# Fitting a minibinder to an archaeal EAL domain-containing protein

A cysteine sits in a loop of the target, an archaeal EAL domain-containing protein, with small residues beside it and charged ones farther out. A 94-residue minibinder is modelled with its beta sheet laid across this site.

Target sequence: MTVMGVRGCISDMGQFLGKVSAIEKRSSATVQFFRADRIFGAVHLESAAEKAIRAMESGRAMSRTLGMEIMLYAAAERQTSEALRKLGIAKGMTEMALVIVGSITGEEVLKALDLERDDSVLESGGKDYSIFGISQAEIDMIGEPKIPELVLERIAISELER

Starting binder sequence: MITLKKTDNGIHAYRNGEKIGILMIFEDDDDGGLMAYIRIKKDGKSVRVKTKKAYPSEKEAIKELIKLLKKRLKKADKKEKELIKIAIEVLELL

Structure prediction before any mutation:
Amino acid sequence: MTVMGVRGCISDMGQFLGKVSAIEKRSSATVQFFRADRIFGAVHLESAAEKAIRAMESGRAMSRTLGMEIMLYAAAERQTSEALRKLGIAKGMTEMALVIVGSITGEEVLKALDLERDDSVLESGGKDYSIFGISQAEIDMIGEPKIPELVLERIAISELER
Amino acid sequence: MITLKKTDNGIHAYRNGEKIGILMIFEDDDDGGLMAYIRIKKDGKSVRVKTKKAYPSEKEAIKELIKLLKKRLKKADKKEKELIKIAIEVLELL
């Protein structure tokens, strides 16, 4: 699997998602995008994707596709509408994260969608961690470099409650 | 010489046959005005600017991109200045 941060601009959602769907179909791959400002390190998406893959393989997935299952785990949600509200991309966004599961390379995806790789958008500093119920007091105690660990804890708790 | 080509996802800019950038102009969902975004890339480095609000016309949105680029030019290093100047040149062709 490949996890990366990217920069670009979504000028039309239908067109963008149509291009993503075409890539997935011709490559038999999953390509799932997330708003970068609510992703807390590459480990956030790596963990979500690993859990989603296991859920799909074991017949325990809550969604019909691997991409949406990754979205559910990454958002710590059980309903697709809530996960999309938390982490979904939108028109005009310029900073995104993505997960690729399959044989297509990150370079091929970037070229097809006119995006540039920039993993700095994955960095957790200065982001709204309150979306995961993480308080400023928790951050003050642990430090900003450990925010991804708190997000992983929320995902683990959400998984136990499934 | 910079040449421009309209595509399905924006206006692509070329220099000596090489794609160097993209300009996107699109409607804002909330108030129906126009947003604009430009990226210029050369030698592995990029300059990217997007308007922060919608404007009543394409021309006004482009003027705002130029204004933002000129502000950034004042603090830019040598390589960034080169990219900014290219971006302004592309926008002035429109």

All structures and binding effects described here are computed predictions, not measurements. Each variant carries mutations in the binder and is compared with the parent sequence, the best design up to that point.

## The face of the binder's sheet

Relative to the parent sequence, Ile22Tyr + Arg39His is predicted to make a far poorer binder. In the parent, binder Ile22 only grazes target Asp114, while binder Arg39 hydrogen-bonds to that aspartate's backbone and lies against target Glu116. The variant has no reliable modelled pose. Histidine may fall short or tyrosine may crowd the interface, but their effects cannot be separated.

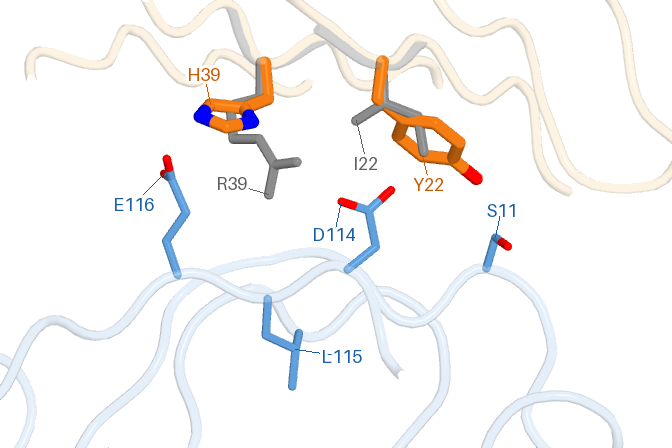
Ile22Tyr + Arg39His laid onto the parent's pose, with old side chains in gray, new ones in orange, and target Ser11, Asp114, Leu115 and Glu116 in blue. These views use one predicted model apiece and draw its polar contacts as dashes; a bond that most other predictions lack is treated as absent in the text.

Phe26Leu seems to hurt predicted binding badly. Binder Phe26, on strand 3, covers target Cys9, Ser11, Lys91 and Gly92, and with leucine no convincing complex emerges. Leucine is still hydrophobic, so the broad, flat ring is probably what spans these two target loops.

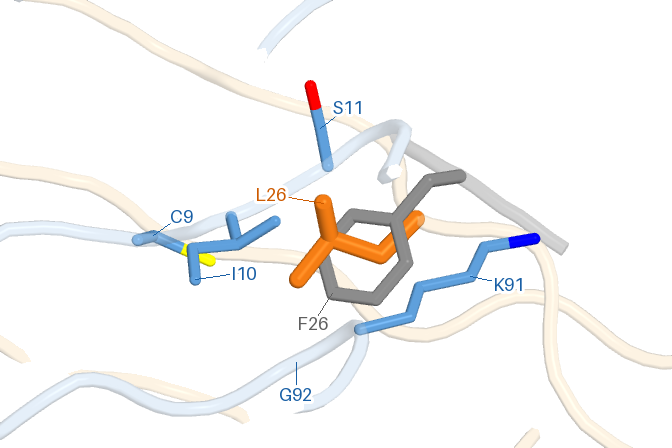
Phe26Leu laid onto the parent's pose, beside target Cys9, Ser11, Lys91 and Gly92.

The computed binding outcome for Arg48Gln is a large gain over the parent. On strand 5, binder Arg48 forms a salt bridge with target Glu116 but also presses against the positively charged target Arg7. Glutamine still rests against Arg7 and adds hydrogen bonds to the backbone of target Gly8 and Thr94. Nearby, binder Arg39 gains a salt bridge to target Glu116 as binder Lys41 loses its own. Relief of repulsion and the new backbone bonds likely explain the gain, and Arg48Gln is carried forward.

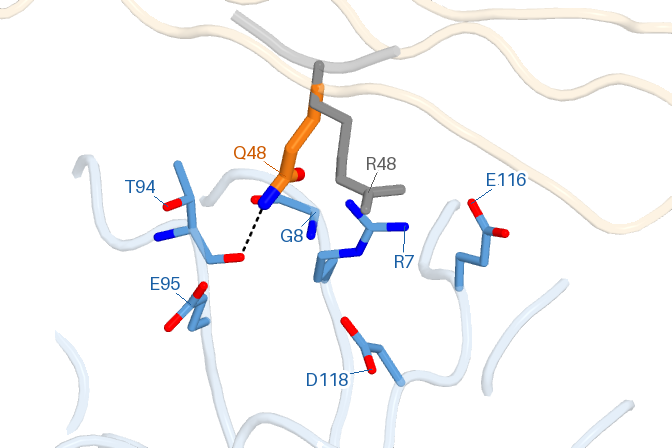
Arg48Gln with target Arg7, Gly8, Thr94 and Glu116.

With this new parent as the baseline, Tyr37Lys + Lys41Gln sharply lowers predicted affinity. On strand 4, binder Tyr37 lies over target Gly8, Cys9 and Thr94, and binder Lys41 touches target Glu116. The variant cannot be placed with confidence. A charge may suit that uncharged patch poorly, though either mutation could contribute.

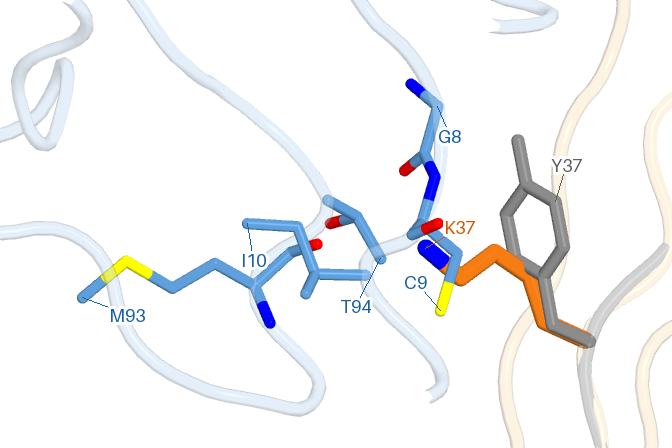
Tyr37Lys laid onto the parent's pose, near target Gly8, Cys9 and Thr94.

## Around target Lys91 and Thr94

For Glu27Asp, the expected consequence for complex formation is no real difference. Binder residue 27, on strand 3, makes a backbone hydrogen bond to target Lys91 in both forms, and such a bond need not depend on side-chain length. The parent keeps glutamate.

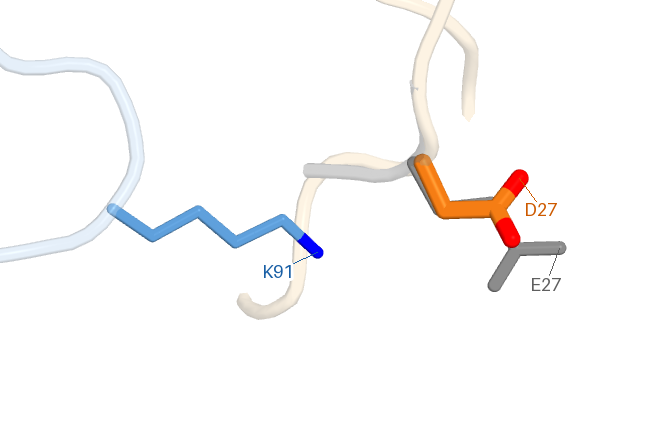
Glu27Asp beside target Lys91.

The Tyr37His variant is predicted to bind the target far worse. No dependable pose remains once the tyrosine over target Gly8, Cys9 and Thr94 is replaced. This mutation stands alone, so it suggests that a smaller, more polar ring cannot cover the patch adequately.

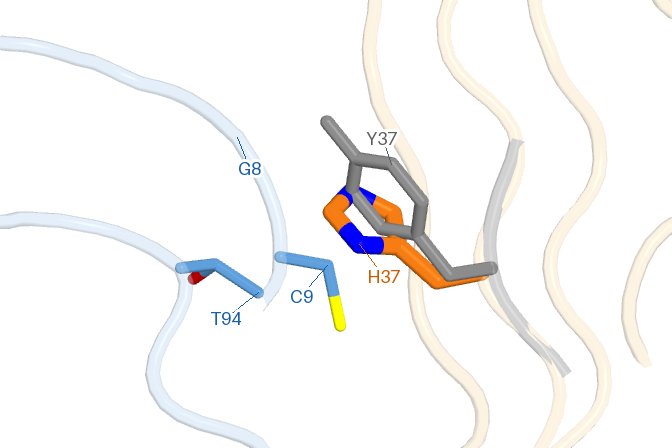
Tyr37His laid onto the parent's pose, with target Gly8, Cys9 and Thr94.

Compared with the parent, Lys41Asp + Gln48Leu yields a much poorer binder in the prediction, and its placement is uncertain. Leucine cannot reproduce the side-chain hydrogen bonds from binder Gln48 to target Gly8 and Thr94, and aspartate would bring a negative charge near target Glu116. Either or both could be responsible.

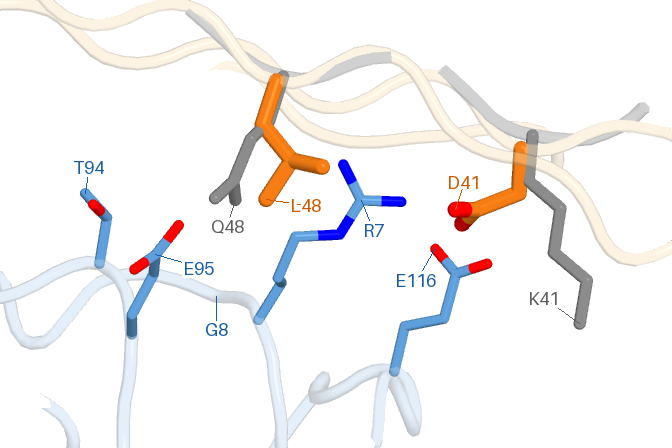
Lys41Asp + Gln48Leu laid onto the parent's pose, with target Arg7, Gly8, Thr94 and Glu116.

Glu27Gln appears to hurt modelled binding. The backbone hydrogen bond to target Lys91 persists, so the contacts do not explain the loss. Since aspartate is tolerated and the neutral amide is not, a negative charge near that lysine may help at a distance.

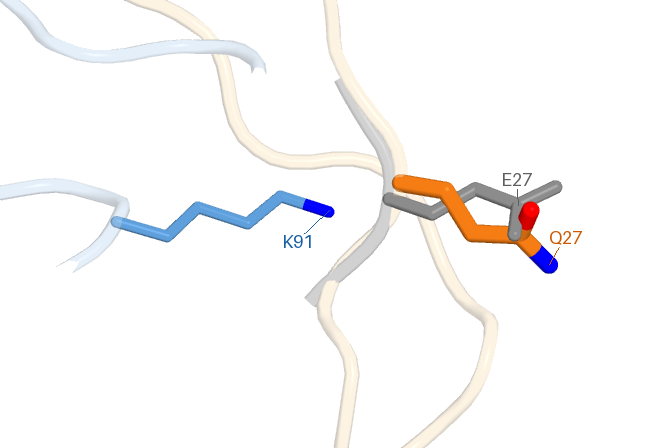
Glu27Gln beside target Lys91.

## From target Ser11 to the charged rim

For Met24Gln + Lys41Phe, the predicted binding outcome against the parent is a gain. Binder Met24, on strand 3, simply rests on target Cys9 and Ser11. Glutamine stays against Ser11 and hydrogen-bonds to it and to the Cys9 backbone, while binder Asn9 also gains a bond to that serine. Binder Phe41 makes no lasting target contact, whereas the lysine touched target Glu116. The new polar bonds are a plausible cause, but neither mutation is tested alone. Both enter the parent sequence.

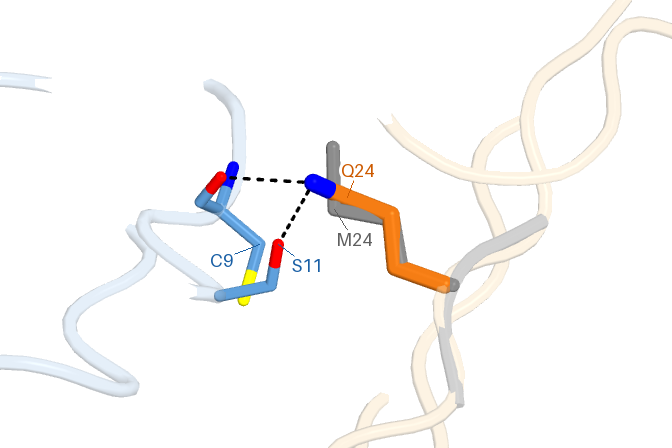
Met24Gln with target Cys9 and Ser11.

Against that updated baseline, Arg39Glu greatly lowers computed affinity. Binder Arg39 bonds to the backbone of target Asp114 and pairs with target Glu116. Glutamate would face these acidic residues with a like charge, which may be why no credible pose is found.

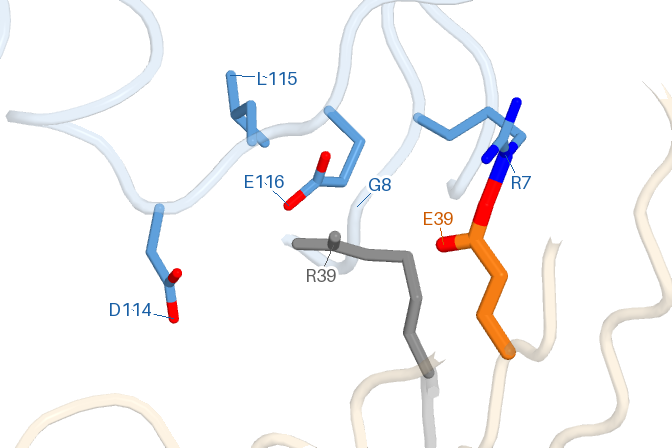
Arg39Glu with target Arg7, Asp114 and Glu116.

The modelled consequence of Asp8Glu for complex formation is a loss. This binder loop residue keeps its backbone hydrogen bond to target Gln15 and its salt bridge to target Lys19, both on a helix. However, neighbouring binder Asn9 loses its bond to target Ser11, so the longer side chain may nudge the loop out of position.

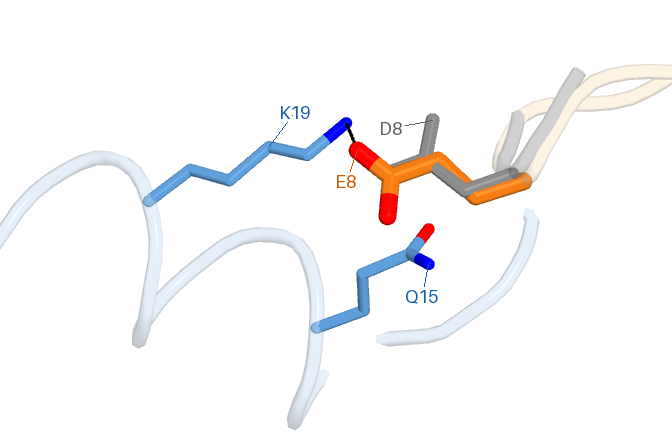
Asp8Glu with target Gln15 and Lys19.

The Tyr37Trp variant is expected to bind the target much worse. Tryptophan still covers target Gly8 and Cys9 but no longer meets target Thr94. Binder Gln24 loses its hydrogen bonds to target Cys9 and Ser11, and binder Asn9 loses its bond to the same serine. The larger ring seems to disturb the polar network next door.

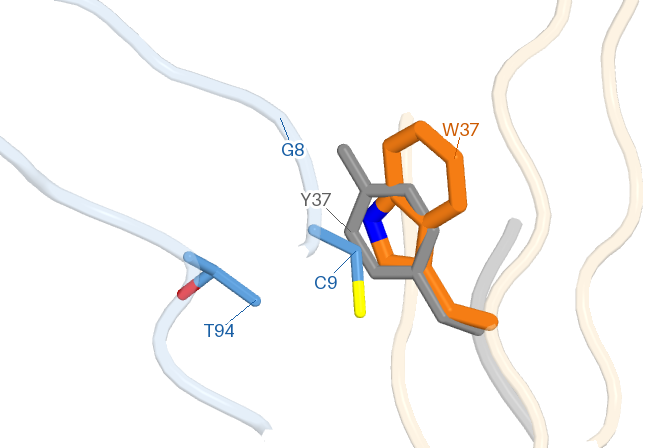
Tyr37Trp with target Gly8, Cys9 and Thr94.

## Between target Asp114 and Arg7

Relative to the parent, Lys19Tyr makes a far weaker predicted binder. Binder Lys19, on strand 3, forms a salt bridge with target Asp114, which tyrosine hardly reaches. Losing that charge pair is the likely cost.

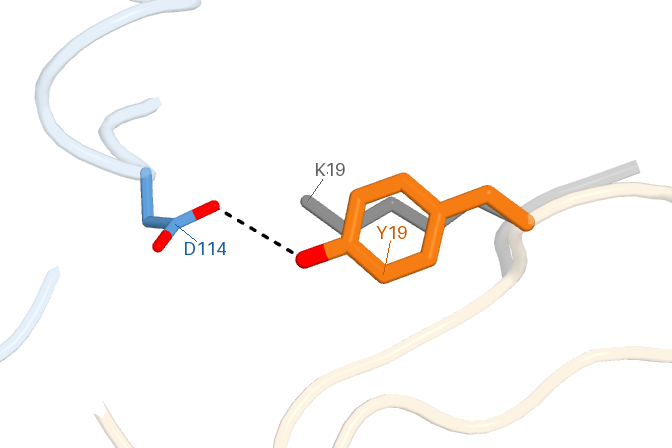
Binder mutation Lys19Tyr beside target Asp114.

Tyr37Ile + Gln48Tyr seems to damage computed binding severely, leaving no trustworthy pose. Isoleucine removes the flat ring over target Gly8, Cys9 and Thr94, while tyrosine puts bulk where a slender amide bonded to the target backbone. The variant does not reveal how much each matters.

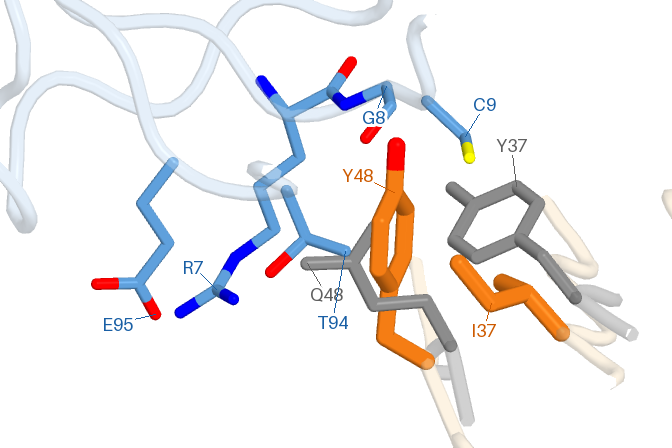
Tyr37Ile + Gln48Tyr laid onto the parent's pose, with target Arg7, Gly8, Cys9 and Thr94.

The predicted outcome for Arg39Met, with the parent as the point of comparison, is a gain in binding. Methionine gives up the hydrogen bond to target Asp114 and the salt bridge to target Glu116, and instead nestles against target Arg7 and Glu116. Binder Phe41 now touches that glutamate too, although binder Ser46 loses its hydrogen bonds to both target residues. Charged side chains have hydrocarbon stems, and a flexible, neutral chain may fit against them without repelling either charge. Arg39Met is carried forward.

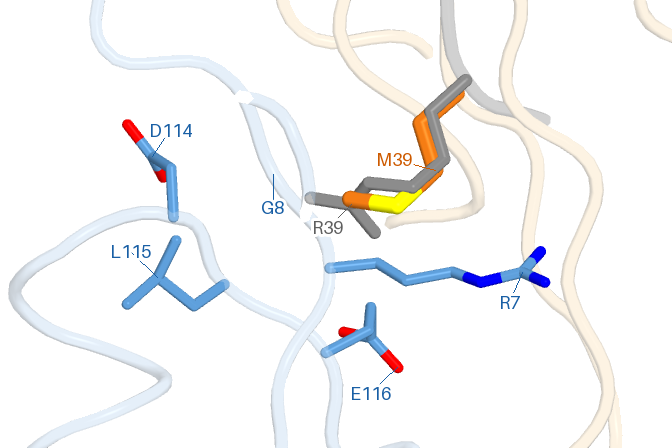
Arg39Met with target Arg7, Asp114 and Glu116.

With the methionine-bearing parent as the baseline, Met39Trp steeply lowers expected affinity. Tryptophan leaves target Arg7 and leans on target Asp114, Leu115 and Glu116. The binder shifts, breaking hydrogen bonds from its Asn9, His12 and Gln24 to target Ser11, Asp114 and Cys9, respectively. The rigid ring is probably too bulky for the original fit.

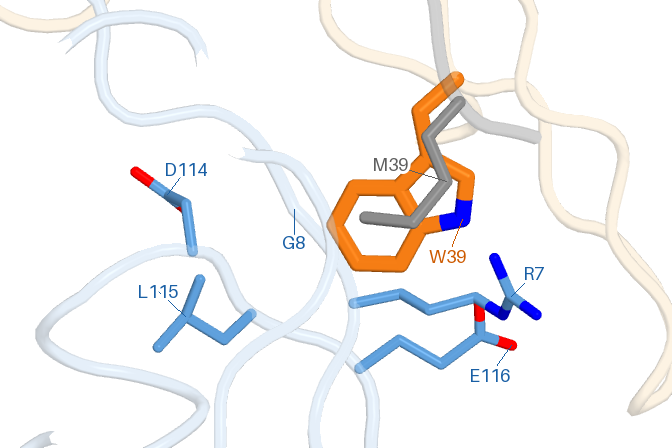
Met39Trp with target Arg7, Asp114, Leu115 and Glu116.

## The interface as a whole

The best design carries Met24Gln + Arg39Met + Lys41Phe + Arg48Gln and is predicted to bind far better than the starting one.

Final binder sequence: MITLKKTDNGIHAYRNGEKIGILQIFEDDDDGGLMAYIMIFKDGKSVQVKTKKAYPSEKEAIKELIKLLKKRLKKADKKEKELIKIAIEVLELL

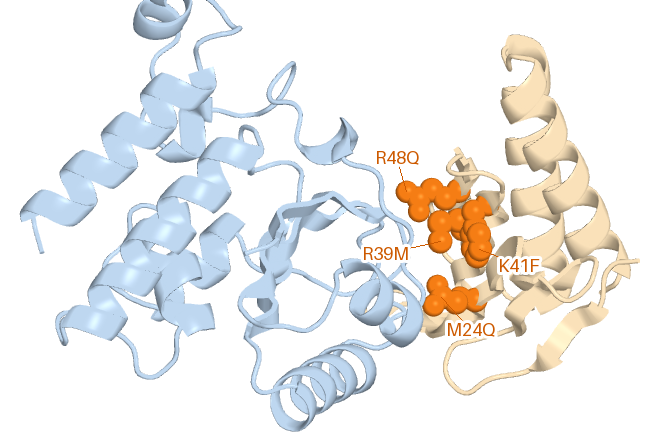
The final complex, with the target in pale blue, the binder in pale orange and the side chains that differ from the start as orange spheres.

The predictions favor an aromatic centre of the right size, with binder Phe26 and Tyr37 over target Cys9 and its neighbours. Around it, they favor glutamine at binder position 48, bonding to the target backbone without repelling target Arg7. Binder Gln24 likewise reaches the backbone of target Cys9, though its benefit is seen only together with Phe41. At binder position 39, slim, neutral methionine does best against target Arg7 and Glu116.

At the rim, the predictions favor complementary charges: binder Lys19 for target Asp114, binder Asp8 for target Lys19, and an acidic residue at binder position 27 near target Lys91. They argue against shrinking either central ring, enlarging binder residue 37, placing an acid or a bulky ring at 39, and lengthening the aspartate at 8.